The starting design is an antibody Fv, a paired heavy and light variable domain, modelled against a zinc finger CGNR domain-containing protein from Actinomycetes.

Target sequence: MDTAEARAIDEALLIDLLNTTPVVDDQPIDLLAGVADGRDWLSARGGTGSVEELRVCRAVRDDLQRVVRGEASPSSLRTYLDGLSRVPVLTDDALDWNLQVAEDRRLAARIVLAWAEIRETIPGALRPCANDECRLFLLDRSRAGTARWCSMATCGNKMKARRHRARAAGD

Starting design: VH: QVQLQQSDAELVKPGASVKISCKASGYDIEDYSMHWAKQKPEQGLEWIGYIYLSLGLIKYNEKFKGKATLTADKSSSTAYMQLNSLTSEDSAVYFCKRGWLGHWGQGTTLTVSS VL: DIQMTQSPASLSVSVGETVTITCRASENAVGSIAWYQQKQGKSPQLLVYAASKLADGVPSRFSGSGSGTQYSLKINSLQSEDFGSYYCQHLSWPSSTFGGGTRLEIK

Predicted structure:
Amino acid sequence: MDTAEARAIDEALLIDLLNTTPVVDDQPIDLLAGVADGRDWLSARGGTGSVEELRVCRAVRDDLQRVVRGEASPSSLRTYLDGLSRVPVLTDDALDWNLQVAEDRRLAARIVLAWAEIRETIPGALRPCANDECRLFLLDRSRAGTARWCSMATCGNKMKARRHRARAAGD
Amino acid sequence: QVQLQQSDAELVKPGASVKISCKASGYDIEDYSMHWAKQKPEQGLEWIGYIYLSLGLIKYNEKFKGKATLTADKSSSTAYMQLNSLTSEDSAVYFCKRGWLGHWGQGTTLTVSS
Amino acid sequence: DIQMTQSPASLSVSVGETVTITCRASENAVGSIAWYQQKQGKSPQLLVYAASKLADGVPSRFSGSGSGTQYSLKINSLQSEDFGSYYCQHLSWPSSTFGGGTRLEIK
């Protein structure tokens, strides 16, 4: 497996998983709450789609959300790396590293490893949306590193309109 | 067997509304999200949105807010998409699709013509 | 929203040739990529999901690859039944978009 290819896929998976608890019409929603559709959601992203995988992925999502919000210690993520090892595989073309872990825990382990790499290589890039009513996250790999909102379409324009109304109402 | 049977082709006048149905069999429609897509000739596919009945969730592509309305009825196992204020730009084939990897309906052709 | 730019728009090829179709995402964070085949007058059929996993019943001459912003569908040793249209789709919340499609025609 190409290490750069695996990293990019895992970063995308991390963000996608973190954003499965949006607020819609002022109601918190969990896109993974339904078992059948949630398993389908995981299968679409390369998982086994088992009930156990869904349970583990909900748990790691919730714990990662707390960690990224500064509400829990990174050590709370340690359980998702239990039983994990990397095994070298020499091929004709390269030295590869296979991740050895129970199949139903593989996605969760990959997600925690992706989070750890982001924290080390681009600290602060992964953060919650600055709208305190939004539960979404962003990964800002831009040179400026100043993005505040999950997107301009979702929260950026909403917060600009709110600021404008507050200024108009004030002196 | 999972099957999605869509309603028949429609020919309608501009300004009218139409309601396209997607009858699901082989599973409980509350267990999966139902997605909708539009395909104009030579313009490819556009995602319209989805409805997830058991979560009370409806999500639209911003382009289709106000144009499309998604509903579903568990007792008849049928999902619906209503399209309002039709113009010739709404002439297309419309598909329903179960979940994220799911089965597709056969498509419903809508022709909006004066 | 993430936009998917698919190329080529059309391709004329002969049976037995190898074909590569590409999709480029406008942003790096794409949660999942699916590839579909659509025969004229039919609904799309899933070929590849999670960028590289083959759907059940899909011949091994099809393969998907890619990461980040670059994704490809490859068809080795094209067969007559492979002519039709092909689409990529990203599956990230809050939206989903399709590539513009590739029409694969017999030369």

All structures here are predictions, and every outcome reflects a computed assessment of the interface, with nothing measured. Numbering runs sequentially along each chain instead of following an antibody scheme. Binder residues are marked heavy or light, and all others belong to the target.

The Fv sits across the target's helix from Ala36 to Arg45. Heavy Asp31, Ser33 and Trp100 hydrogen bond to Asp37, while the backbone of heavy Trp100 and Leu101 bonds to Asp40. The light chain covers the helix's far end, around Ala44 and Arg45, and reaches toward Ile9.

Each trial makes one or more swaps in the reference, the best design so far, and is compared with it.

## Trial 1: light 30

With tyrosine in place of light Val30, the design underperforms the reference in silico by a wide margin. The valine, in CDR-L1, only grazes the target's Ala12, and the tyrosine lies against it. However, light Ser32 leaves Ala44 and Arg45 to bond with Asp16, and light Lys53 loses its hydrogen bond to the Gly46 backbone. The large ring may gain its contact by displacing the light chain.

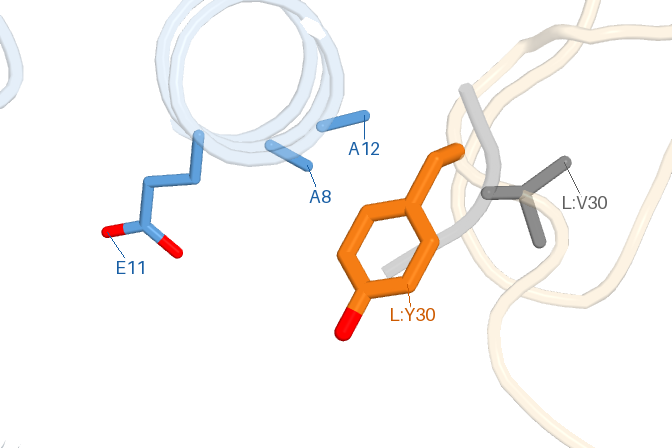
Tyrosine in place of light Val30 near target Ala8, Glu11 and Ala12, with the old side chain gray, the new one orange and target residues blue. These views use one predicted model apiece and draw its polar contacts as dashes; the text goes by what most predictions agree on, which may be fewer bonds.

## Trial 2: light 91 and 92

Tyrosines in place of light Leu91 and Ser92 are strongly disfavored by the calculation. In the reference, these CDR-L3 residues sit by the target's Arg45: light Leu91 bonds to it through its backbone, and light Ser92 brushes it and Asp16. The variant has no reliably predicted position on the target. Crowding is plausible, though it cannot be assigned to either ring.

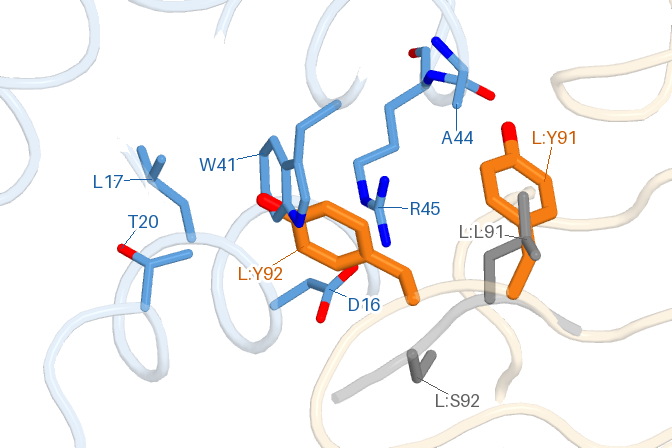
Tyrosines in place of light Leu91 and Ser92, overlaid on the reference pose near target Asp16, Trp41, Ala44 and Arg45.

## Trial 3: heavy 31 and 32

Proline in place of heavy Asp31, with phenylalanine in place of heavy Tyr32, badly underperforms in silico. In the reference CDR-H1, the aspartate bonds backbone to backbone with Asp37, and the tyrosine rests on Ala36, Asp37 and Asp40. The variant's placement is uncertain. Proline restricts the backbone and lacks an amide hydrogen, while phenylalanine removes a hydroxyl, so either could unsettle the loop.

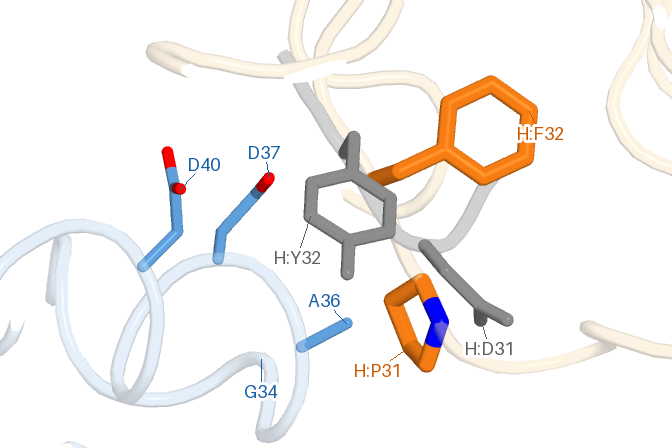
Proline and phenylalanine in place of heavy Asp31 and Tyr32, with target Gly34, Ala36, Asp37 and Asp40.

## Trial 4: light 32 and 49

The calculation strongly disfavors glutamate in place of light Ser32 combined with alanine in place of light Tyr49. The serine bonded to the Ala44 backbone and leaned on Arg45. Glutamate forms a salt bridge with Arg45 but also brings its negative charge close to Asp16. The framework tyrosine covered Ser43 and Ala44, whereas alanine hardly reaches Ser43. Repulsion, lost packing or both may outweigh the salt bridge.

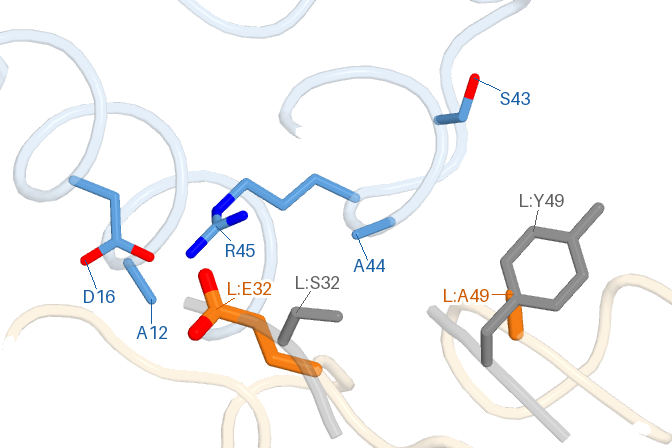
Glutamate and alanine in place of light Ser32 and Tyr49, with target Asp16, Ser43, Ala44 and Arg45.

## Trial 5: heavy 100 and 101

Isoleucine in place of heavy Trp100 and asparagine in place of heavy Leu101 together underperform severely in silico. The original CDR-H3 pair spans the helix: tryptophan bonds to Asp37 and lies against Asp40 and Trp41, while leucine covers Ser43 and Ala44. No dependable pose emerges for the variant. Isoleucine offers neither a broad ring nor a side-chain hydrogen bond donor, and asparagine is polar, so the swaps probably strip away much of this fit.

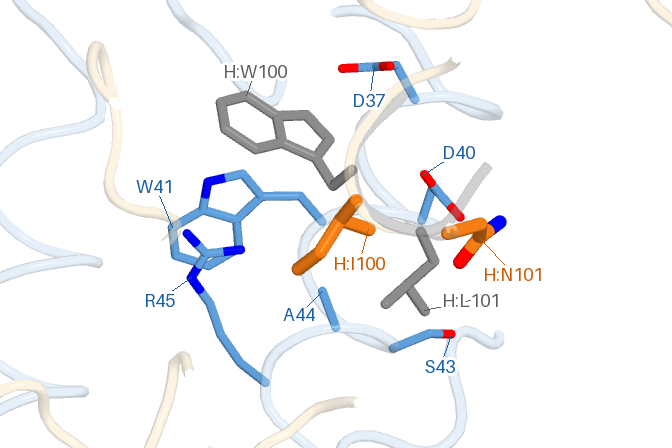
Isoleucine and asparagine in place of heavy Trp100 and Leu101, overlaid on the reference pose near target Asp37, Asp40, Trp41, Ser43 and Ala44.

## Trial 6: heavy 31 and light 91

Lysine in place of heavy Asp31, paired with tyrosine in place of light Leu91, is disfavored by the calculation to a large degree. The original residues use their backbones to bond with Asp37 and Arg45 respectively. Lysine might seem suited to the acidic helix, yet the variant cannot be placed with confidence. Tyrosine at light 91, shared with trial 2, is a suspect, although it is never tested alone.

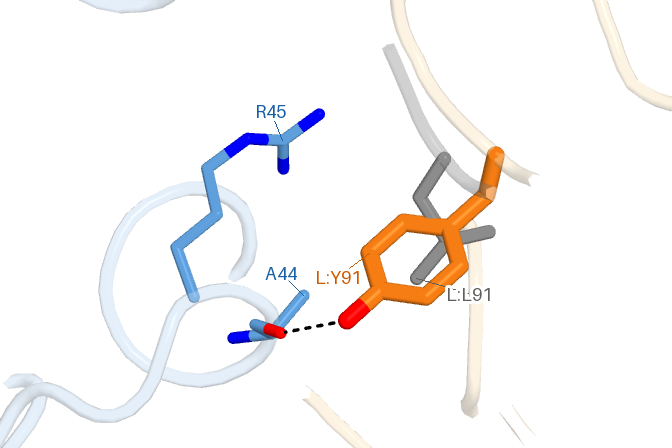
Tyrosine in place of light Leu91, with target Ala44 and Arg45.

## Trial 7: light 30, 91 and 94

Glycines in place of light Val30 and Leu91, with leucine in place of light Pro94, outperform the reference in silico. Light Gly30 skims Ile9 and Ala12, and light Gly91 keeps the backbone bond to Arg45. Neither residue at light 94 touches the target consistently. Light Asn28 gains a hydrogen bond to the Ala8 backbone, while some light-chain contacts with Ala44 and Arg45 lapse. Removing bulk may let the loops settle differently, but no single swap can take the credit. All three carry forward in the new reference.

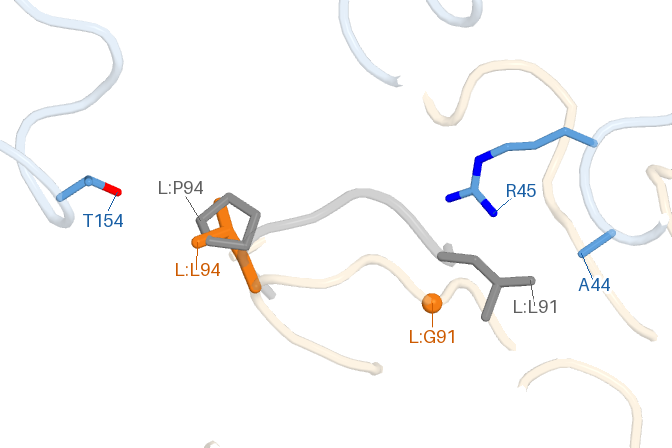
Glycine and leucine in place of light Leu91 and Pro94, with target Ala44, Arg45 and Thr154.

## Trial 8: light 31 and 32

The calculation favors tyrosine in place of light Gly31 together with alanine in place of light Ser32. Where glycine scarcely met Ala44, tyrosine rests against Ile9, Arg45 and Arg110. Alanine stays against Arg45, as serine did. An aromatic ring suits both isoleucine's hydrocarbon surface and arginine's flat guanidinium group, which may explain the gain despite lost heavy-chain contacts with Asp40. The swaps are not tested separately, and both join the reference.

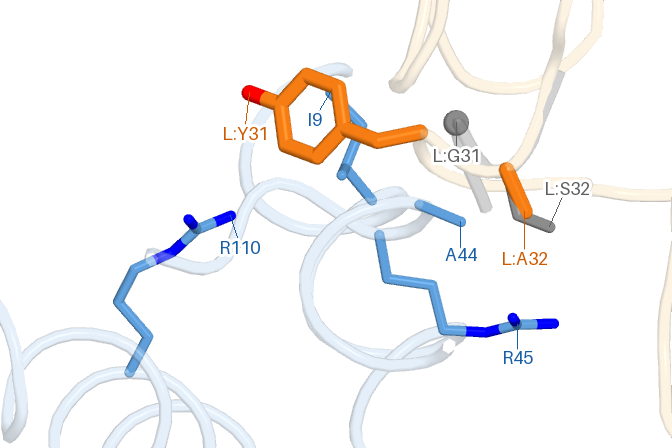
Tyrosine and alanine in place of light Gly31 and Ser32, with target Ile9, Ala44, Arg45 and Arg110.

## Trial 9: heavy 33 and 57

Given histidine in place of heavy Ser33 and glutamine in place of heavy Leu57, the design greatly underperforms in silico. Histidine preserves serine's hydrogen bonding to Asp37 and adds packing there. In CDR-H2, glutamine meets Ile29, whereas leucine met Val24. Heavy Tyr52 comes off Asp37, heavy Leu55 leaves Leu31, and light Trp93 trades Trp41 for Pro22 and Leu136. The bulkier histidine or the polar glutamine may be disturbing the neighboring packing.

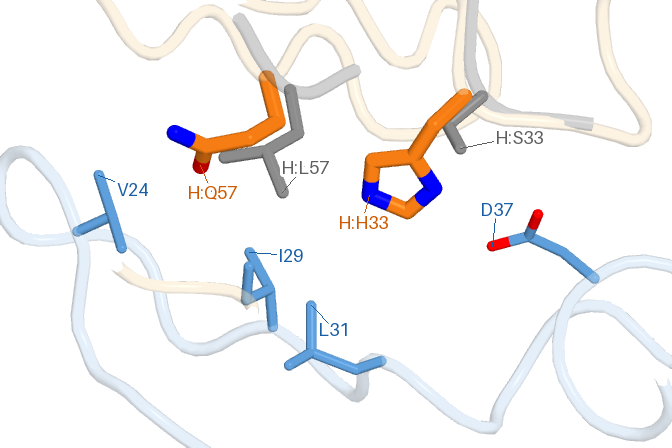
Histidine and glutamine in place of heavy Ser33 and Leu57, with target Val24, Ile29, Leu31 and Asp37.

## Trial 10: light 29

Isoleucine in place of light Ala29 is favored by the calculation. Both residues make only glancing contact with Ala12, so direct packing does not explain the result. Neighboring light Asn28 gains a hydrogen bond to the Ile9 backbone, suggesting that the larger hydrophobic side chain helps position CDR-L1. The reference takes on this swap.

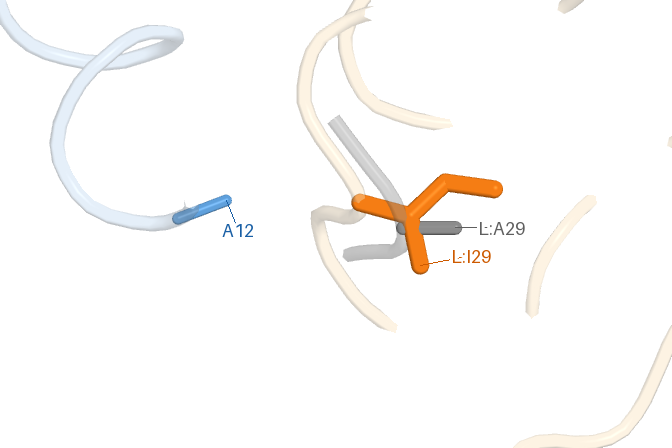
Isoleucine in place of light Ala29, with target Ala12.

## Trial 11: heavy 55 and light 29

Isoleucine in place of heavy Leu55, alongside lysine in place of light Ile29, underperforms in silico by a large amount. Heavy Ile55 retains the contact with Leu31 and adds Ile29. Light Lys29, like its predecessor, just brushes Ala12, but light Asn28 loses its bonds to the Ala8 and Ile9 backbone. This fits the idea that hydrophobic support at light 29 positions the loop, though the heavy swap may also contribute.

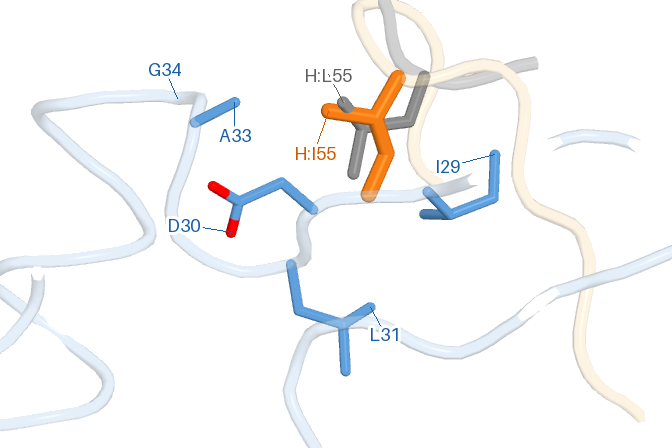
Isoleucine in place of heavy Leu55, with target Ile29, Asp30, Leu31, Ala33 and Gly34.

## Trial 12: heavy 52

With isoleucine in place of heavy Tyr52, the design performs about equally in silico, and the reference stays. The CDR-H2 tyrosine lies against Asp37, which isoleucine only just reaches. That packing apparently adds little, perhaps because other heavy residues already hold Asp37.

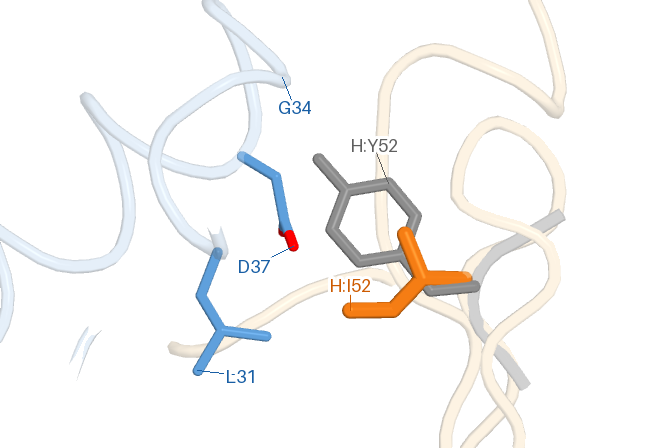
Isoleucine in place of heavy Tyr52, with target Leu31, Gly34 and Asp37.

## Trial 13: light 30

The calculation sharply disfavors aspartate in place of light Gly30. Glycine had little contact, whereas aspartate presses against Asp10, Ala12 and Leu13 and bonds to the backbone from Glu11 to Leu13. Its charge, however, sits near Asp10, and both light Asn28 and Ser67 lose contacts with Ile9. Repulsion may contribute, but neutral tyrosine also underperformed here, so limited room is a plausible shared cause.

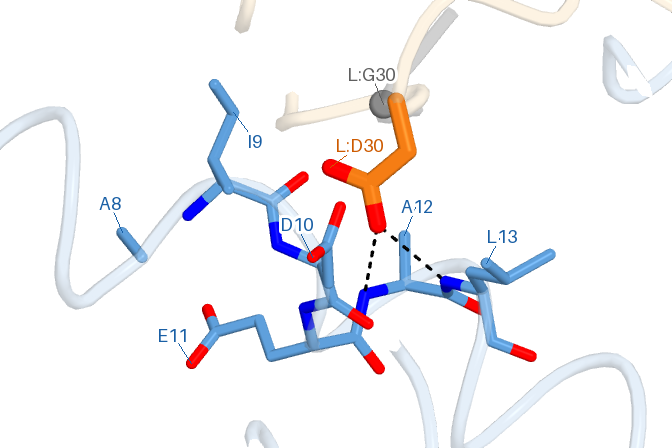
Aspartate in place of light Gly30, with target residues Ala8 through Leu13.

## Trial 14: heavy 32

Glutamate in place of heavy Tyr32 markedly underperforms in silico. Tyrosine covered Ala36, Asp37 and Asp40. Glutamate still rests on Ala36 but puts a negative charge beside both aspartates, and heavy Asp31 loses its backbone bond to Asp37. Repulsion and the missing ring probably both count.

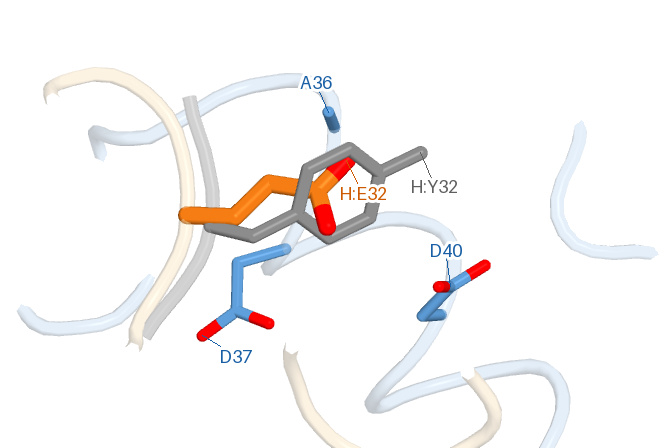
Glutamate in place of heavy Tyr32, with target Ala36, Asp37 and Asp40.

## What the predictions favor

The best design is the reference from trial 10, which far outperforms the start in silico and has a confidently predicted interface. Its heavy chain is unchanged, and it carries light Ile29, Gly30, Tyr31, Ala32, Gly91 and Leu94.

Final design: VH: QVQLQQSDAELVKPGASVKISCKASGYDIEDYSMHWAKQKPEQGLEWIGYIYLSLGLIKYNEKFKGKATLTADKSSSTAYMQLNSLTSEDSAVYFCKRGWLGHWGQGTTLTVSS VL: DIQMTQSPASLSVSVGETVTITCRASENIGYAIAWYQQKQGKSPQLLVYAASKLADGVPSRFSGSGSGTQYSLKINSLQSEDFGSYYCQHGSWLSSTFGGGTRLEIK

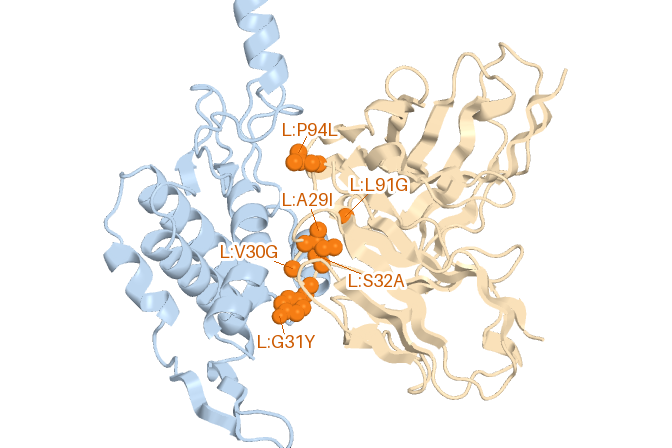
The final complex, with the target pale blue, the binder pale orange and side chains that differ from the start as orange spheres.

On the acidic helix, the predictions favor keeping the heavy-chain arrangement: the backbone of heavy Asp31 and the small, polar heavy Ser33 at Asp37, aromatic heavy Tyr32 and Trp100 over Asp37 and Asp40, and heavy Leu101 on Ser43 and Ala44. Heavy Leu55 and Leu57 supply hydrophobic contact with the target's Leu31 and Val24, while heavy 52 tolerates isoleucine.

In the light chain, they favor a hydrophobic residue at 29, where it appears to help light Asn28 reach the Ala8 and Ile9 backbone. The favored combinations put glycine at light 30 and 91, an aromatic ring at light 31 against Ile9, and a small residue at light 32 beside Arg45, with light Tyr49 retained on Ser43.

The predictions argue against bulk at light 30, probably against tyrosine at light 91, and against new acidic side chains near the target's Asp10, Asp16, Asp37 or Asp40. An added contact is best judged alongside the contacts it displaces.